The binder covers a patch of strands and loops on a biotin/lipoyl-binding protein from Pseudomonadota, a surface where glutamates lie among isoleucine, valine and tyrosine side chains. The binder itself is a helical miniprotein of 69 residues. Every structure and outcome here is computed, and none has been checked by experiment.

The target sequence is: MSFEIRIPGLGAGMSEGKLVAWHVKDGAAVREGDLLYTLESEKTAQDVDAPADGVLKIIGVEEEIYPVGELIGTIG

The starting design is: SSSVKRYFYNFFINNAYFFYMLKKTKSGRKIYRPIRKIFVKVLGKKGMRKAAKKALKKAKKKEKKLAKQ

Structure prediction before any mutation:
Amino acid sequence: MSFEIRIPGLGAGMSEGKLVAWHVKDGAAVREGDLLYTLESEKTAQDVDAPADGVLKIIGVEEEIYPVGELIGTIG
Amino acid sequence: SSSVKRYFYNFFINNAYFFYMLKKTKSGRKIYRPIRKIFVKVLGKKGMRKAAKKALKKAKKKEKKLAKQ
């Protein structure tokens, strides 16, 4: 069983975001609530927490622009 | 085709710093977005991920070199 990490729609009209930084290494264990990555929109930057316990698999590349809903990682 | 994919991959890597700098500003991101869509279409999601990882390393290395001048 794995949890999909997708770029969230954090505000009305948001269509994409920049994945600024991962705060956990690929393959590392995380717990729900751990700081996972920073997402930057045109308005603000926001930190996004892990939605579940498990091992992080990173797909999204730092400094890259992704549309809302794009798969950027998994926790399994 | 694999030759077309290799051309696009190499083009992205060879211009890594340019694309990196485009993504830093609002106006540059507007230019970058349609370009990225084309690269994803040609390389696929996995191929674009590989290109983006290598490009990021290369661009950050150049950024660090320029900051010392």

Each variant is made from the incumbent, the best design so far, and compared with it.

Binder R29, in helix 2, forms a salt bridge with target E40, rests on I65 and lies near the like charge of K18. Binder R49, in helix 3, touches target I59. What do R29Q and R49D do to affinity? They reduce it, in the prediction, and no reliable pose emerges. Making the binder less positive plausibly suits this acidic surface poorly.

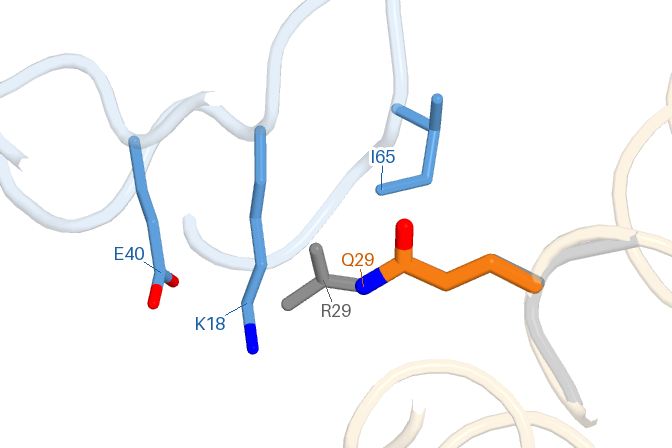
R29Q is laid onto the earlier pose near target K18, E40 and I65, with the old side chain gray, the new one orange and target residues blue. Throughout, dashed lines are the polar contacts of just the one model drawn; the discussion ignores those that don't recur across predictions.

Binder K24, in helix 1, grazes target K18. In helix 3, binder A52 touches target V61, and binder L56 lies against target V61, E62 and E63. Should we expect K24F, A52L and L56I to leave binding intact, or change it? Change it, for the worse, according to the model. The variant cannot be placed with confidence, so there are no new contacts to explain why.

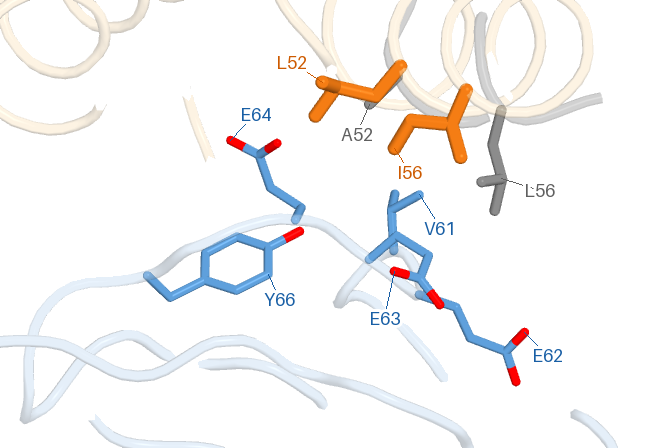
L56I and A52L are shown with target V61, E62, E63, E64 and Y66.

Binder K23 in helix 1, R29 in helix 2 and K60 in helix 3 pair with target E64, E40 and E62 respectively, and the first two also touch target I65. Do K23Y, R29Y and K60Y leave binding unchanged? No, predicted binding goes down. The pose is uncertain, but neutral tyrosines cannot replace those salt bridges, which may account for the loss.

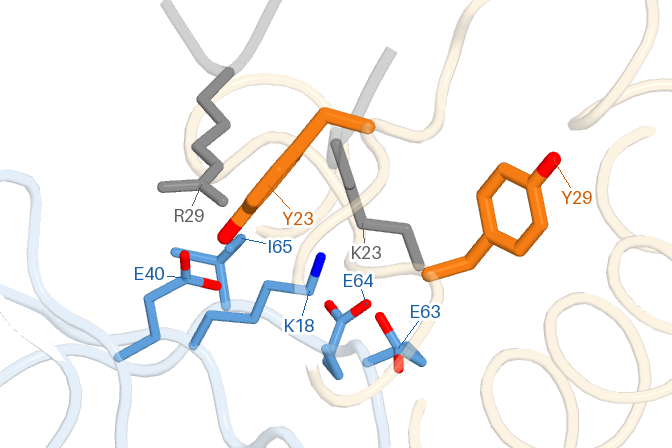
K23Y and R29Y are laid onto the earlier pose beside target K18, E40, E63, E64 and I65.

In helix 2, binder R33 pairs with target E16, while binder R36 pairs with target E64, touches Y66 and hydrogen-bonds to the backbone of I65. Binder A52 sits on target V61. Gain, loss or no change from R33F, R36F and A52I? A large predicted gain, and this variant becomes the incumbent.

The pose shifts. F33 spreads over target E16, I65, Y66 and P67, F36 meets target Y66 and E70, and I52 reaches target V61 and E64. Binder R29 now pairs with target E16 and escapes K18, while binder Y20 leaves target E63. Burying more nonpolar surface probably helps, though no single mutation can take the credit.

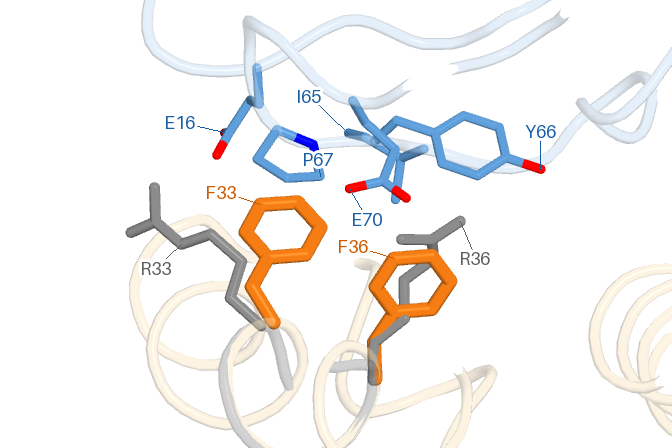
R33F and R36F are shown with target E16, I65, Y66, P67 and E70, with the old binder laid onto the new pose.

Binder Y9 in helix 1 and S27 in helix 2 have no lasting contact with the target. Binder K45, in helix 3, touches target I59 and pairs with E70. What do Y9A, S27A and K45Y do to affinity? They raise the computed affinity, and all three are carried forward. Y45 gives up the salt bridge and lies against target I59 and L71. The ring may suit that hydrophobic pair, or the alanines, still away from the interface, may steady their helices.

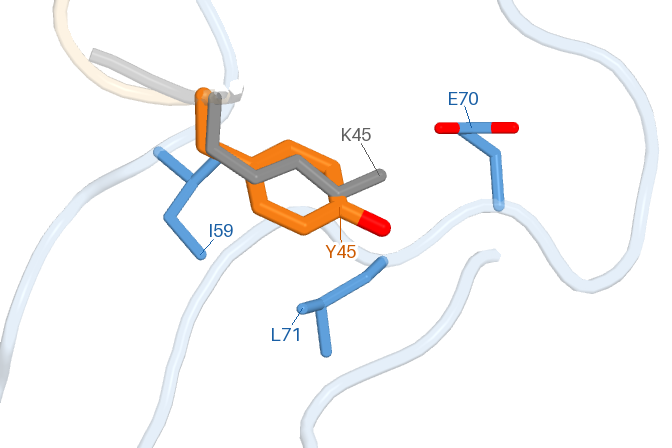
K45Y is shown with target I59, E70 and L71.

Binder K23 pairs with target E64 and touches I65, and binder F36 rests on target Y66 and E70. Binder R49 now lies along target I58, I59 and V61, hydrogen-bonding to the backbone of G60. Should we expect K23E, F36R and R49N to preserve binding, or change it? Change it, and much for the worse in the prediction. R36 regains its original contacts, and N49 keeps only target V61. E23 hydrogen-bonds to the backbone of target I65 but puts a negative charge beside E64, making repulsion a likely contributor.

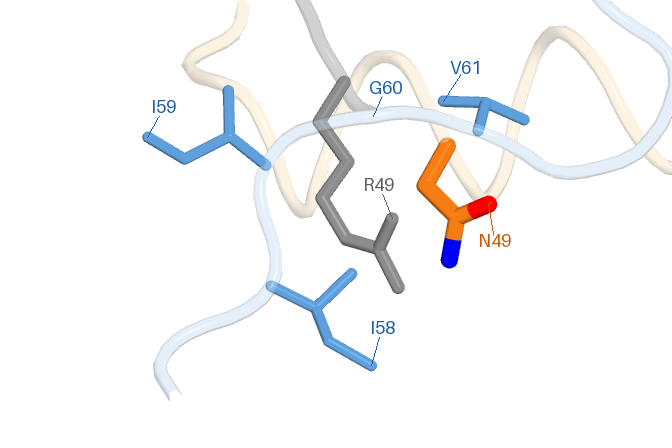
R49N is shown with target I58, I59, G60 and V61.

Binder K26, in helix 2, brushes target S15, E16 and E42. Binder F33 covers target E16 and I65 through P67, and binder R49 follows target I58 through V61. Do K26R, F33V and R49Y leave binding unchanged? No, modelled binding falls steeply. R26 pairs with target E42 and Y49 touches target I59, G60 and V61, but V33 reaches only target P67, and binder K37 loses its salt bridge to target E70. Valine may be too small to do the ring's work.

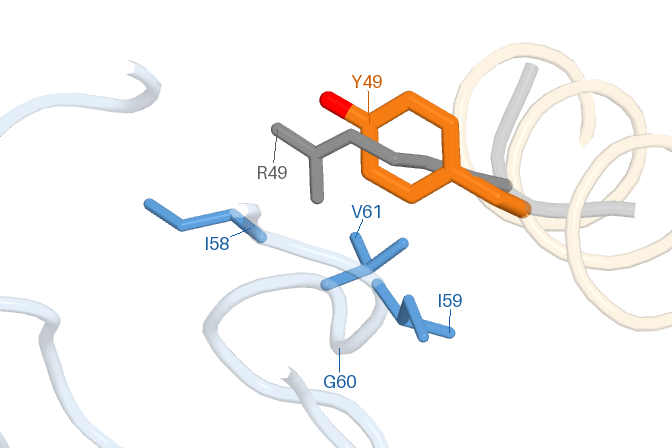
R49Y is shown with target I58, I59, G60 and V61.

Along helix 2, binder Y32 hydrogen-bonds to target E64, binder F36 touches target Y66 and E70, and binder K37 pairs with that same E70. Gain, loss or no change from Y32F, F36V and K37R? A large predicted loss, with no dependable pose. Phenylalanine lacks tyrosine's hydrogen-bonding hydroxyl and valine offers less surface than a ring, and either could matter.

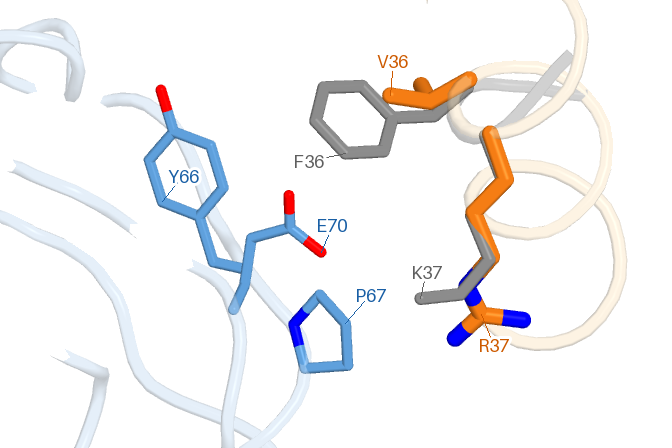
K37R and F36V are laid onto the earlier pose near target Y66, P67 and E70.

Binder K26 only skims target S15, E16 and E42, whereas binder R49 stretches along target I58 through V61. What do K26F and R49Q do to affinity? They sharply reduce the predicted affinity. F26 touches target E16, and Q49 touches target V61 and hydrogen-bonds to E62. The pose shifts, taking binder F33 off target E16 and I65, and binder K23 off I65 too. The new contacts apparently fail to make up for that displacement.

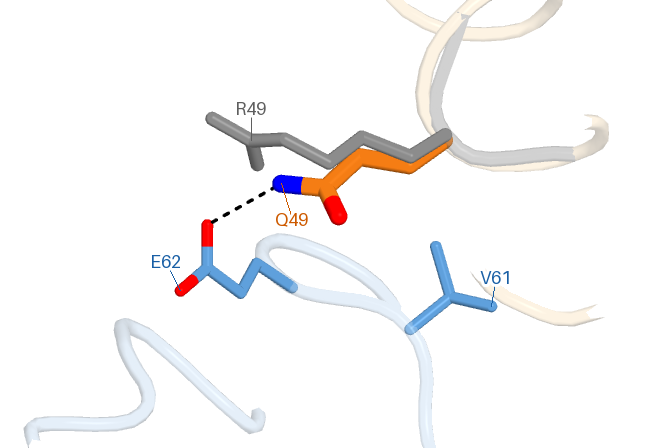
R49Q is shown with target V61 and E62, with the old binder laid onto the new pose.

Binder F36 lies on target Y66 and E70, and binder Y45 on target I59 and L71. Should we expect F36R and Y45K, both returns to starting residues, to leave binding intact, or change it? Leave it about intact, the model says, and the incumbent stays. K45 still touches target I59. R36 pairs with target E64 and E70, hydrogen-bonds to the I65 backbone and keeps contact with Y66. Charge pairing seems able to stand in for ring packing here, although the two mutations could also be offsetting each other.

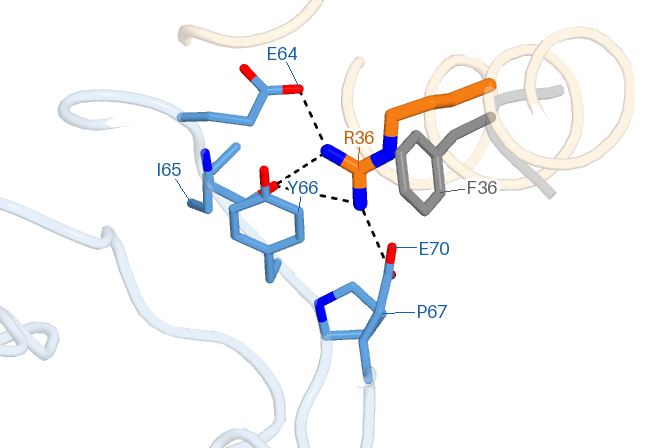
F36R is shown with target E64, I65, Y66, P67 and E70.

Binder K23 and Y32 both hold target E64, by a salt bridge and a hydrogen bond respectively, while binder K26 lightly meets target S15, E16 and E42. Do K23V, K26F and Y32W leave binding unchanged? No, computed binding drops a long way, and the model settles on no clear pose. Replacing both polar partners of E64 at once is a plausible cause.

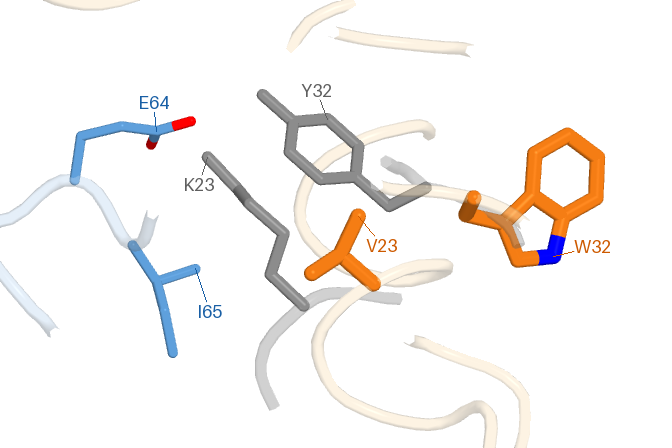
K23V and Y32W are laid onto the earlier pose beside target E64 and I65.

Binder F36 contacts target Y66 and E70, binder Y45 covers target I59 and L71, and binder K53, in helix 3, leans on target V61. Gain, loss or no change from F36N, Y45P and K53L? A heavy loss in predicted binding. P45 and L53 keep the same partners, but N36 makes only a hydrogen bond to target E70, and binder Y32 loses its bond to target E64. Lost packing on Y66 may contribute, as may proline, which lacks the backbone hydrogen-bond donor that a helix uses.

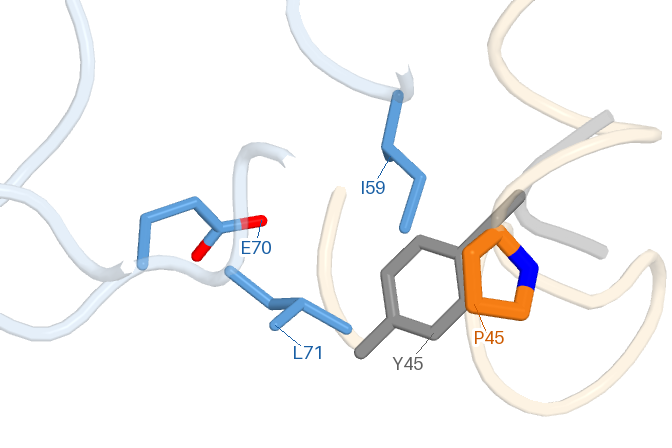
Y45P is shown with target I59, E70 and L71.

Binder K26 grazes target S15, E16 and E42, binder I52 sits against target V61 and E64, and binder K60 now pairs with target E63. What do K26R, I52L and K60Q do to affinity? They reduce it greatly, in the model. R26 pairs with target E42 and L52 keeps isoleucine's partners, but Q60 hardly reaches target E63, and binder L56 comes off target E64. The missing salt bridge and the differently branched side chain may together loosen helix 3.

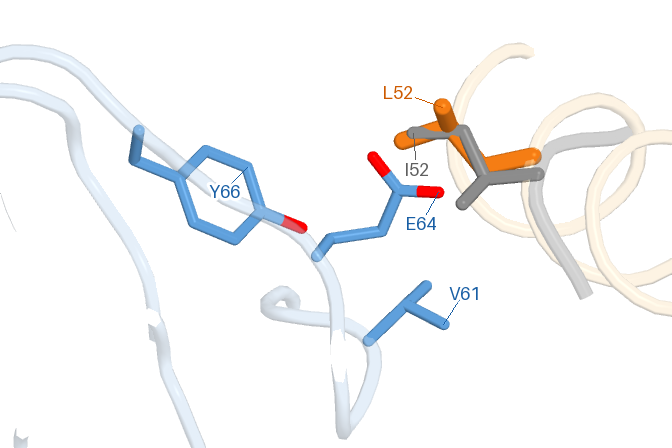
I52L is shown with target V61, E64 and Y66.

Binder R29 pairs with target E16 and touches I65, binder F33 spans target E16 and I65 through P67, and binder K37 pairs with target E70. Should we expect R29E, F33M and K37P to preserve binding, or change it? Change it, with a far worse prediction and no trustworthy pose. A reversed charge near a glutamate, a missing ring and a proline within helix 2 are all reasonable suspects.

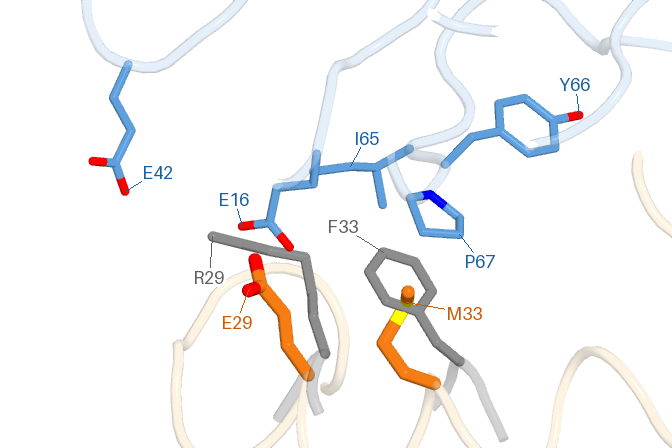
F33M and R29E are laid onto the earlier pose near target E16, E42, I65, Y66 and P67.

Binder R29 engages target E16 and I65, binder Y45 meets target I59 and L71, and binder K53 touches target V61. Do R29S, Y45V and K53W leave binding unchanged? No, predicted binding is much weaker, and the binder's placement is unresolved. Every variant that replaces R29 fares worse, which suggests that its long, positive side chain matters, though it is never changed alone.

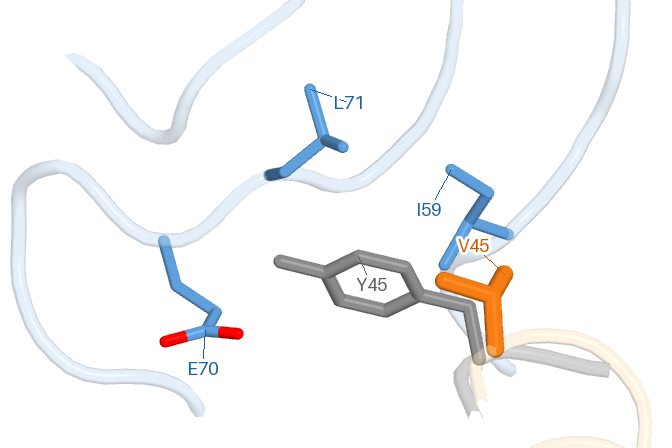
Y45V is laid onto the earlier pose beside target I59, E70 and L71.

Binder P34, in helix 2, makes no consistent target contact. Binder R49 touches target I58, I59 and V61 and hydrogen-bonds to the G60 backbone. Gain, loss or no change from P34K and R49A? A predicted gain, making this the incumbent. K34 also stays clear of the target, A49 merely brushes target I59 and V61, and binder Y32 gains packing against target E64. The contacts alone do little to explain the gain. Lysine and alanine both suit helices, so replacing the proline may steady helix 2 while the pair preserves the net charge.

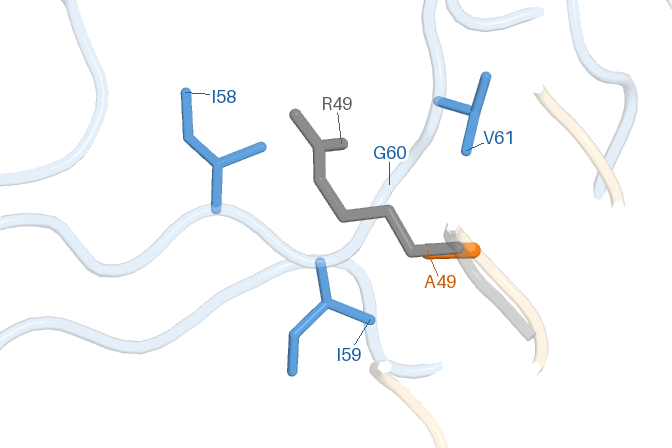
R49A is shown with target I58, I59, G60 and V61.

This variant is the best overall, predicted to bind far better than the start and with a confidently modelled interface. It carries Y9A, S27A, R33F, P34K, R36F, K45Y, R49A and A52I.

Its sequence is: SSSVKRYFANFFINNAYFFYMLKKTKAGRKIYFKIFKIFVKVLGYKGMAKAIKKALKKAKKKEKKLAKQ

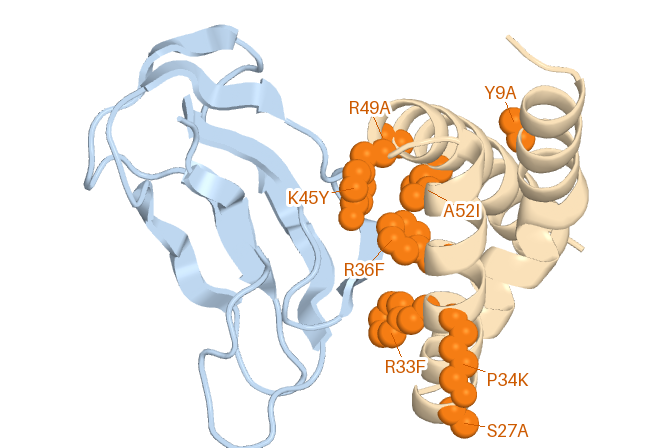
The whole final complex is shown with the target pale blue, the binder pale orange and the side chains that differ from the start as orange spheres.

So what does this target want from a binder? The predictions favor nonpolar packing surrounded by positive charge, bearing in mind that the mutations always come in groups. The packing comes from an aromatic ring at binder position 33 over target I65, Y66 and P67, and from isoleucine at binder position 52 against target V61. Around them, binder K23, K26, R29, K37 and K60 pair with target E64, E42, E16, E70 and E63 respectively, and binder Y32 adds a hydrogen bond to E64.

There is some freedom at binder positions 36 and 45, where phenylalanine with tyrosine does about as well as arginine with lysine, and position 49 can be as small as alanine. The predictions go against variants that put acidic residues on the binding face, strip the glutamates of their partners, remove the ring at 33 or introduce proline into the contacting helices.